The target is the small ribosomal subunit protein bS6 from Bacillota, and the binder is a nanobody, a single antibody domain that reaches its target mostly through three loops, CDR1, CDR2 and CDR3. Residues are numbered sequentially along each chain shown.

Target sequence: MKIEYETMFILNPEQDQEADEGILNSLKSLIEKLEGEVGEVEDWGVRRLAYEINKIKEGHYFLLKFKSGPRVIPELEHFFRVNDGVLRYLVTREKG

Starting nanobody: EVQLVESGGGLVQAGGSLRLSCVASGITLSKDRLAWYRQPPGNERDWVATIYDGSATYADSVKGRFTVSRDNAKNTLYLQMNSLEPEDTATYYCWDNKNKIWGQGTLVTVSS

Folding the sequences together gives this model.
């Protein structure tokens, strides 16, 4: 049974596009390896952060929609925590 | 040698339309993550729209009124702006995320 999730994550706006794509591809691979389905990736552009993070005042905002079982969530959160390019993340369930 | 050049800005009445162009030289845009930003007078730069890999995303304030597109043969990024409002008054910049390059900006003034 698959649940509809979305994750918003904020990347360091100063990293190059290949670093951005590396993170995006790793997220997609992680979800797929755990039998999830990757949906749309939305790029919301660079925006001001509500608070500075390590003297960084702006972030590059992305939204990724996916369907999965709940076991993907701890793995996804671990991925975000260990990647230096990720400034912040939030994972939410669209239903339930 | 590498640059982005915006054009198409100007003075327009509320309710009107403009089409902005951003032409690249010295680089090829075809696979790049590209965006439009705008800076209203006396305010900070705001994200407007992004186009990448066949998908486009828009700020809520412009959704349904603006359309971003690219023409790879002309190495050009476009922004079609319809139903313009005075709050759309700003200098508009194109941005190439891959190369971290801004254009020079083109001023759009919307009069009531």
């Amino acid at each position: 049974m698959k649940i509809e999730y979305e994750t918003m994550f904020i990347l360091n706006p100063e990293q190059d596009q290949e670093a951005d794509e590396g993170i995006l591809n790793s997220l997609k691979s992680l979800i797929e390896k755990l039998e999830g389905e990757v949906g749309e990736v939305e790029d919301w552009g660079v925006r001001r952060l509500a608070y500075e993070i390590n003297k960084i005042k702006e972030g590059h905002y992305f939204l990724l929609k996916f369907k999965s079982g709940p076991r993907v969530i701890p793995e996804l959160e671990h991925f975000f925590r260990v990647n230096d390019g990720v400034l912040r993340y939030l994972v939410t369930r669209e239903k339930g | 040698e590498v640059q982005l050049v915006e054009s198409g800005g100007g003075l327009v009445q509320a309710g009107g339309s403009l089409r902005l162009s951003c032409v690249a030289s010295g680089i090829t845009l075809s696979k790049d993550r590209l965006a439009w930003y705008r800076q209203p007078p006396g305010n900070e730069r705001d994200w407007v729209a992004t186009i990448y890999d066949g998908s486009a995303t828009y700020a809520d304030s412009v959704k349904g009124r603006f359309t971003v597109s690219r023409d790879n043969a002309k190495n050009t990024l476009y922004l079609q702006m319809n139903s313009l409002e005075p709050e759309d008054t700003a200098t508009y910049y194109c941005w190439d995320n891959k190369n971290k390059i801004w254009g020079q900006g083109t001023l759009v003034t919307v009069s009531s």

Everything here is computed, not measured: structures of the complex are predicted, and designs are ranked by how favorable the predicted interface looks. Whether any of them really binds is unknown.

In the starting model, the nanobody sits on an acidic stretch of the target, formed by a loop and helix (E14 to E21) and a neighboring strand (V41 to R48). From CDR1, R33 forms salt bridges with target E21 and D43. From CDR2, Y52 hydrogen-bonds to E21, while T50 and T57 lie against the strand around D43. From CDR3, N97 hydrogen-bonds to D20, K98 rests on Q17, and K100 hydrogen-bonds to the loop backbone. The framework helps too: W47 covers D43 to R47, and E44 pairs with R48.

Each design below is compared with the incumbent, the best design so far.

### Design 1: CDR3, position 97

What happens with N97Q, which keeps the amide group but puts it on a longer side chain?

Result: the design ranks higher than the incumbent and replaces it. N97 hydrogen-bonds to target D20. Q97 keeps that bond, adds one to the backbone of Q15, and lies against D16 and Q17. Nearby, binder R33 now also touches Q17, and K100 shifts its backbone hydrogen bond from Q15 to E14. The likely reason is reach: the longer side chain can serve the loop and the helix together.

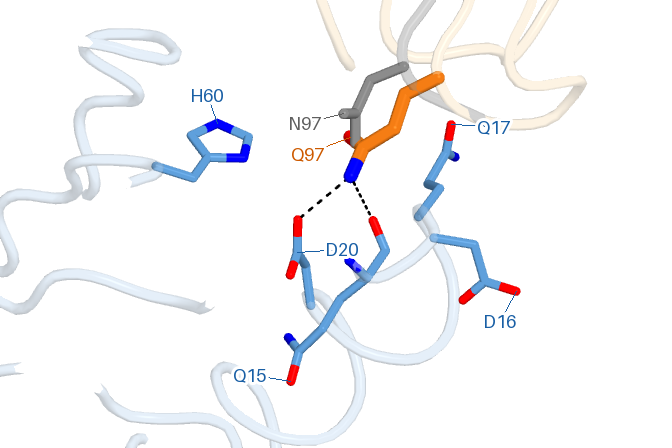
Close-up of N97Q with target residues Q15, D16, Q17, D20 and H60; the old side chain is gray, the new one orange and the target blue. These views use one predicted model apiece and draw its polar contacts as dashes; the text follows the consensus of the predictions, so the two can differ.

### Design 2: CDR2 and CDR3, positions 52 and 98

What do Y52F, which removes a hydroxyl, and K98R, which exchanges one positive side chain for another, do together?

Result: the pair ranks higher and becomes the incumbent. F52 loses the hydrogen bond Y52 makes to target E21 but still rests against that residue. R98 stays on Q17, as K98 does, and gains a salt bridge with E18. That new charge pairing may help, but the replacements arrive together, so neither can be credited alone.

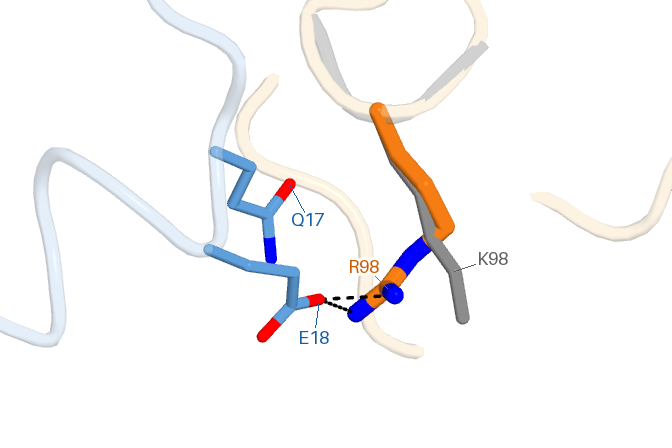
Close-up of K98R with target residues Q17 and E18.

### Design 3: CDR2, positions 53 and 57

How does the design fare with D53E, a slightly longer acid, and T57W, a large aromatic in place of a small polar residue?

Result: it ranks higher, and both replacements carry forward. Position 53 has no steady target contact before or after. At position 57, threonine touches E42 and hydrogen-bonds to the backbone of D43; tryptophan gives up that bond and spreads over both residues. The contacts point to W57, whose broad surface probably covers more of the strand, though the pair is not separated.

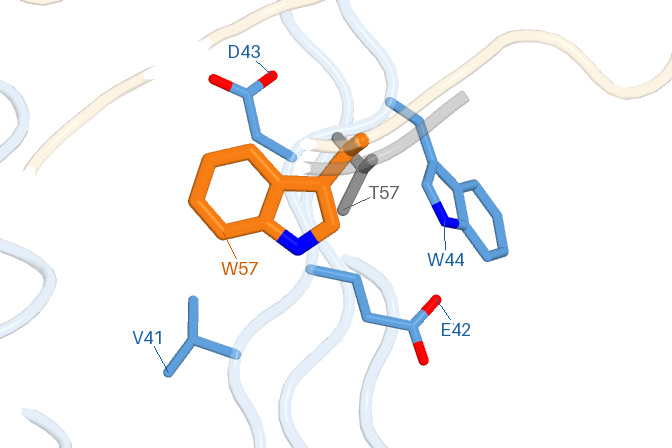
Close-up of T57W with target residues V41, E42, D43 and W44.

### Design 4: CDR1, position 32

What does D32N do, trading a negative side chain for a neutral one of similar size?

Result: the design ranks higher, and N32 joins the incumbent. The contacts do not explain this, since both D32 and N32 only graze target Q17. One possible inference is electrostatic: the target surface here is rich in acids, so removing a negative charge from the binder may ease repulsion.

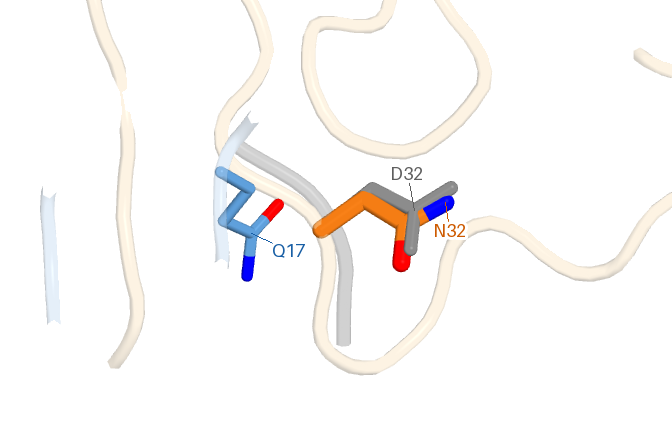
Close-up of D32N with target residue Q17.

### Design 5: CDR3, position 98 again

Does R98K, which returns lysine to this position in the improved background, change the ranking?

Result: it ranks about level with the incumbent, which stays in place with R98. Lysine still lies on target Q17 but no longer shows the salt bridge with E18. Because the positive charge remains, its general attraction to the acidic surface may make up for the lost pairing.

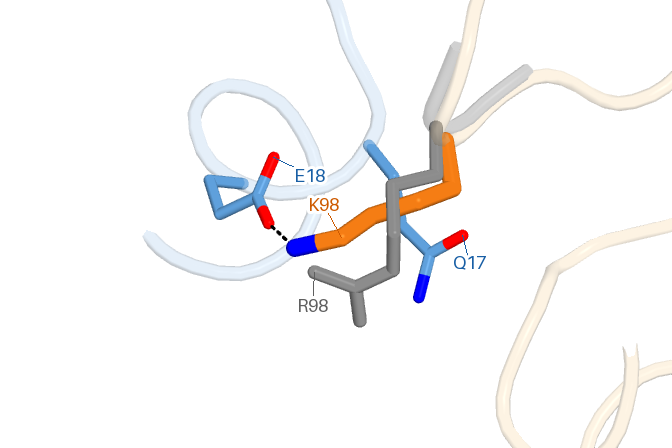
Close-up of R98K with target residues Q17 and E18.

### Design 6: CDR3, position 97 again

Can an aromatic ring take over from the amide here, with Q97F?

Result: the design ranks far lower, and Q97 stays. Glutamine's hydrogen bonds to D20 and the backbone of Q15 disappear, along with its contacts to D16 and Q17. F97 turns instead to target V46 and H60. Elsewhere, R33 loses its contact with Q17, while W57 and K100 pick up new hydrogen bonds that do not rescue the ranking. A phenyl side chain cannot hydrogen-bond as glutamine does, which probably matters at such a polar spot.

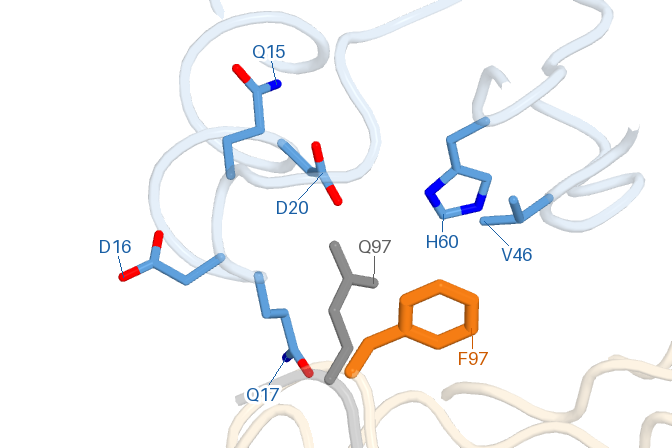
Close-up of Q97F with target residues Q15, D16, Q17, D20, V46 and H60.

### Design 7: CDR2 and CDR3, positions 52 and 98

What follows from F52I, which swaps an aromatic for a branched aliphatic, combined with R98Q, which removes a positive charge?

Result: this one ranks lower, so the incumbent stands. F52 rests against target E21, whereas I52 only brushes E21 and Q17. Q98 still touches Q17 but lacks the salt bridge with E18. Binder W47 also lets go of D43 as R33 settles against it. Lost aromatic surface and lost charge are both plausible causes, and the design cannot tell them apart.

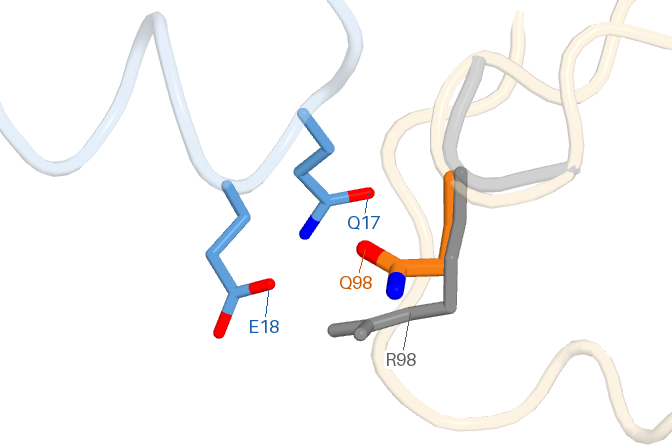
Close-up of R98Q with target residues Q17 and E18.

### Design 8: CDR1 and CDR2, positions 33 and 50

How does the interface respond to R33S, a small neutral residue for a large charged one, with T50F, a bulky ring for a small side chain?

Result: it ranks far lower and is set aside. In the incumbent, R33 forms a salt bridge with target D43, lies on Q17 and bonds to it through its own backbone; T50 sits against D43. The model does not place the new complex reliably, so there are no new contacts to compare. Losing the charge that faces D43 is one likely factor, but T50F may contribute as much.

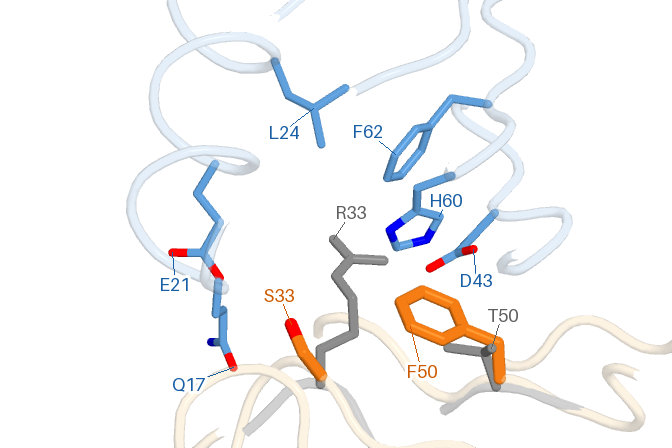
Close-up of R33S and T50F, laid onto the earlier design's pose, with target residues Q17, E21, L24, D43, H60 and F62.

### Design 9: CDR2, position 50

What does T50P do on its own, replacing a small polar residue with a rigid ring?

Result: the design ranks far lower, and T50 remains. Threonine touches target D43; with proline, the predicted placement is too uncertain to read contacts from. Here the replacement stands alone, so the drop belongs to it. Proline's stiffness may disturb the loop, though the contacts cannot show that.

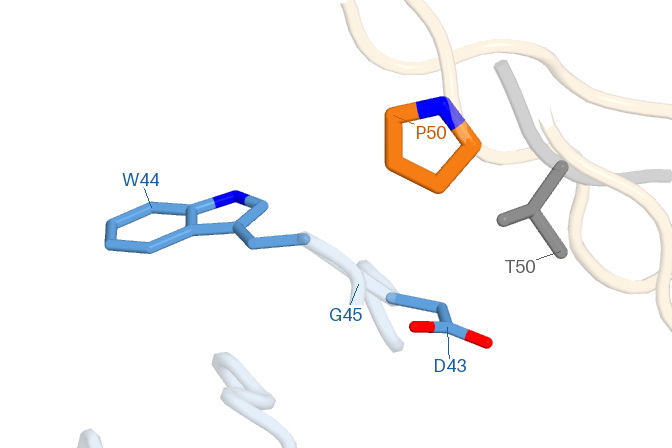
Close-up of T50P with target residues D43, W44 and G45.

### Design 10: CDR2 and CDR3, positions 57 and 98

Next to acidic E42 and D43, can a positive side chain replace the aromatic, with W57K, while R98N shortens and neutralizes position 98?

Result: the pair ranks far lower, and the incumbent holds. W57 covers target E42 and D43, and R98 pairs with E18; neither contact can be traced in the new model, which has no dependable placement. Lysine's charge ought to suit the acids, so the loss of broad aromatic surface may weigh more, but R98N clouds the comparison.

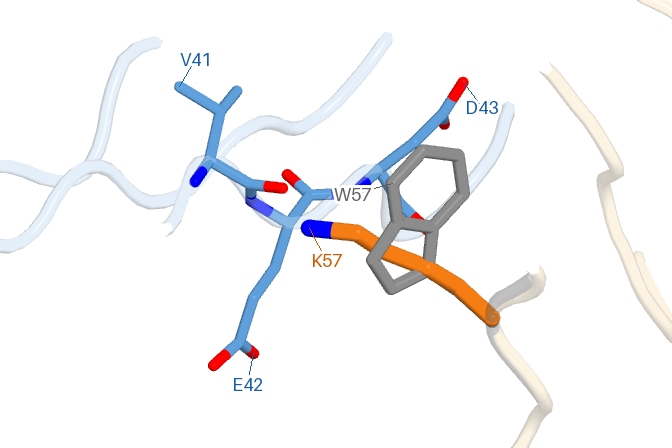
Close-up of W57K, laid onto the earlier design's pose, with target residues V41, E42 and D43.

### Design 11: CDR2 and CDR3, positions 57 and 97

What if both positions carry small hydroxyl side chains, through W57T and Q97S?

Result: the design ranks far lower and is not kept. The incumbent's W57 lies over E42 and D43, while Q97 bonds to D20 and the backbone of Q15. The new complex is not confidently placed. Serine is probably too short to do glutamine's work, and threonine offers less surface than tryptophan, but the shares of blame are unknown.

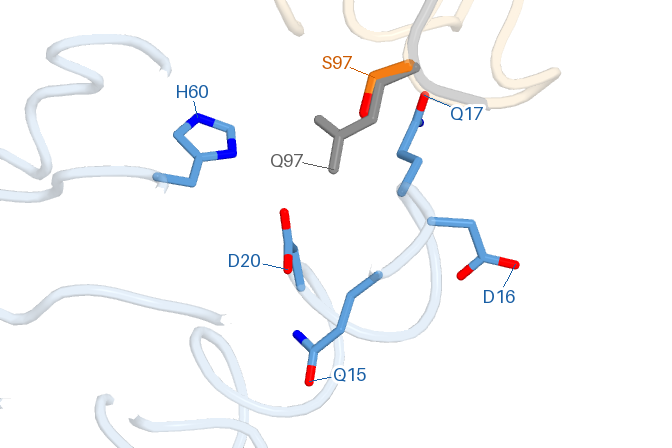
Close-up of Q97S, laid onto the earlier design's pose, with target residues Q15, D16, Q17, D20 and H60.

### Design 12: CDR1 and CDR2, positions 33 and 50

Is keeping the positive charge enough, with R33K, when T50I adds a greasy side chain beside it?

Result: it ranks far lower, leaving R33 and T50 in place. Arginine's salt bridge with D43 and threonine's contact with the same residue have no trustworthy counterpart in the new model. Charge at position 33 clearly does not save this combination. A nonpolar side chain near D43 may be unwelcome, yet either replacement could be responsible.

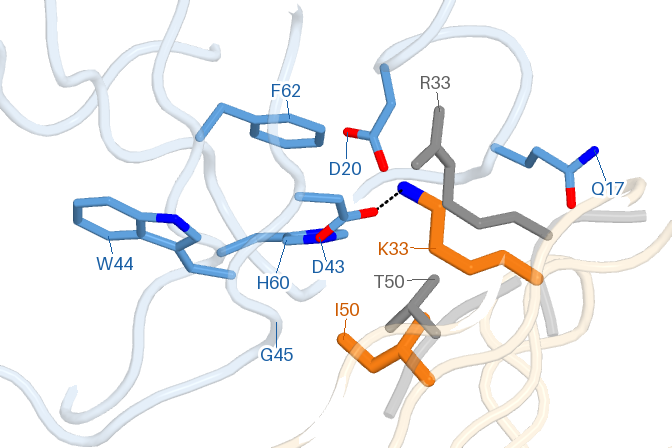
Close-up of R33K and T50I with target residues Q17, D20, D43, W44, G45, H60 and F62.

### Design 13: CDR1 and CDR2, positions 33 and 57

How much survives R33A, which strips away a long charged side chain, and W57L, which keeps a nonpolar residue but loses the aromatic rings?

Result: the design ranks far lower, and the incumbent is unchanged. R33's salt bridge with D43 and W57's coverage of E42 and D43 are both at stake, and the new pose is too unsure to show what remains. Alanine cannot supply the charge and leucine is smaller than tryptophan; either loss could matter.

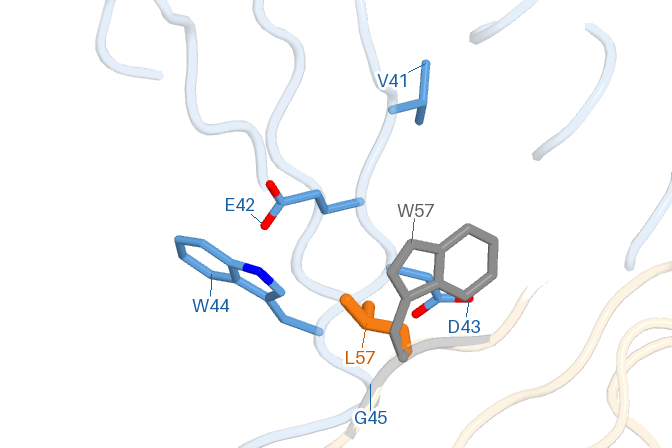
Close-up of W57L, laid onto the earlier design's pose, with target residues V41, E42, D43, W44 and G45.

### Design 14: CDR1, position 32 again

Does N32T, another small, neutral, polar residue, serve as well?

Result: it ranks lower, so N32 stays. The local picture looks better, not worse: N32 only grazes target Q17, while T32 hydrogen-bonds to it, and R98 adds a backbone bond to the same residue. However, Q97 loses its hydrogen bond to the backbone of Q15. That loss may offset the gains, though the contacts do not settle it.

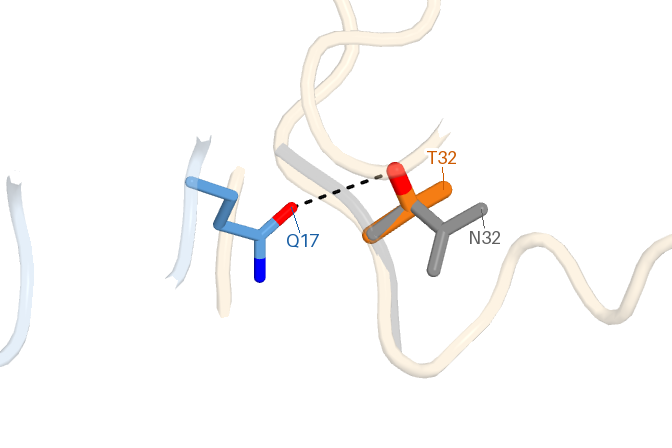
Close-up of N32T with target residue Q17.

### Design 15: CDR2 and CDR3, positions 52 and 98

What becomes of the interface with F52E, which introduces a negative charge, and R98S, which removes a positive one?

Result: the design ranks far lower and is dropped. F52 rests on target E21 and R98 pairs with E18, but the new model gives no reliable contacts. Both replacements make the binder more negative against an acidic surface, so repulsion is a reasonable inference for the pair, not for either alone.

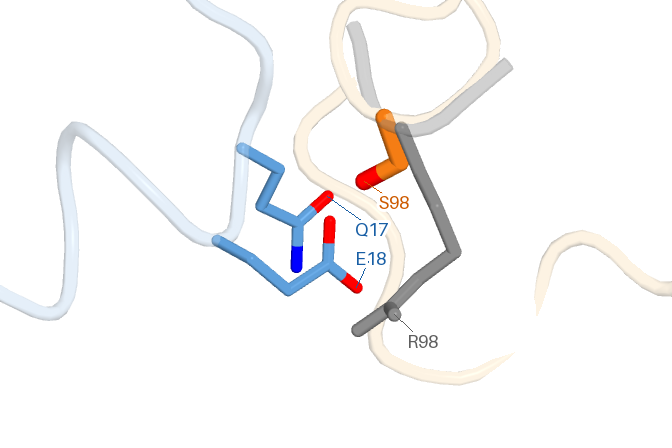
Close-up of R98S, laid onto the earlier design's pose, with target residues Q17 and E18.

### Design 16: CDR1, position 32 once more

Can position 32 take a large aromatic, with N32Y?

Result: it ranks far lower, and N32 is retained. Y32 grazes target Q17 just as N32 does, but Q97 again loses its hydrogen bond to the backbone of Q15. Tyrosine's bulk may disturb the neighboring loop; the listed contacts alone hardly account for so large a drop.

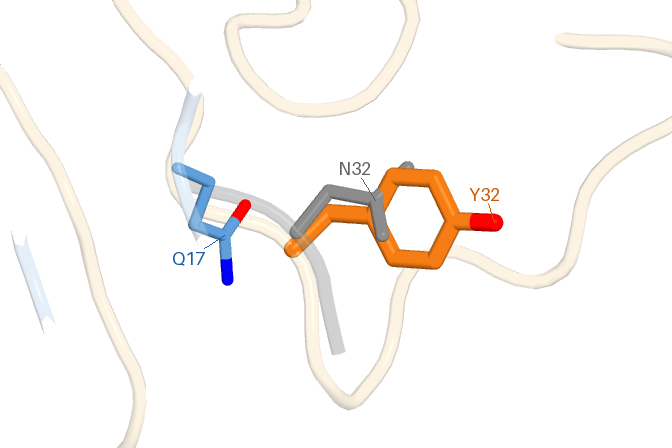
Close-up of N32Y with target residue Q17.

### What this target wants from a binder

The best design is the one reached with D32N, carrying N97Q, Y52F, K98R, D53E, T57W and D32N. It ranks far higher than the start.

Final nanobody: EVQLVESGGGLVQAGGSLRLSCVASGITLSKNRLAWYRQPPGNERDWVATIFEGSAWYADSVKGRFTVSRDNAKNTLYLQMNSLEPEDTATYYCWDQRNKIWGQGTLVTVSS

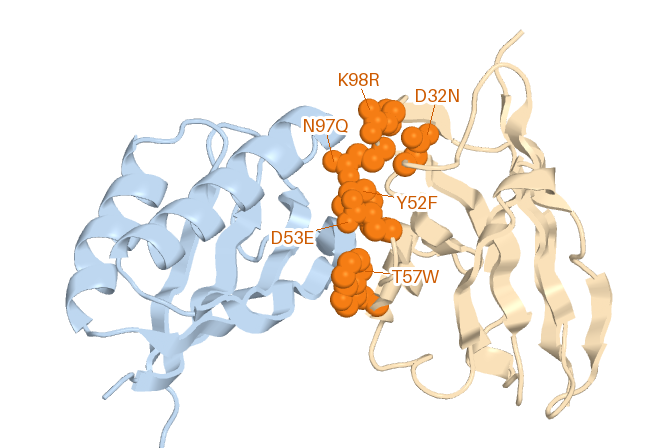
The whole final complex, with the target pale blue, the binder pale orange and the side chains that differ from the start shown as orange spheres.

The predictions favor a binder that answers an acidic, polar surface in kind. Position 97 carries much of the interface and wants a long amide: glutamine reaches D20 and the Q15 backbone, asparagine ranks lower, and phenylalanine far lower. Position 98 appears to want a positive charge, with arginine and lysine level; its neutral replacements all fall, but always alongside another change.

On the strand side, position 57 seems to favor tryptophan's broad surface over E42 and D43, and position 50 a small threonine. Only proline is tested alone at 50, and it ranks far lower. Arginine at 33, facing D43, looks valuable, though every replacement there comes with a partner. At 52, an aromatic resting on E21 is the safer choice, again without an isolated test.

Position 32 is a caution: it barely meets the target, yet asparagine outranks aspartate, threonine and tyrosine. What to avoid, then, is added negative charge facing the acids, a greasy ring at 97, proline at 50, and the assumption that a residue with few contacts is free to change.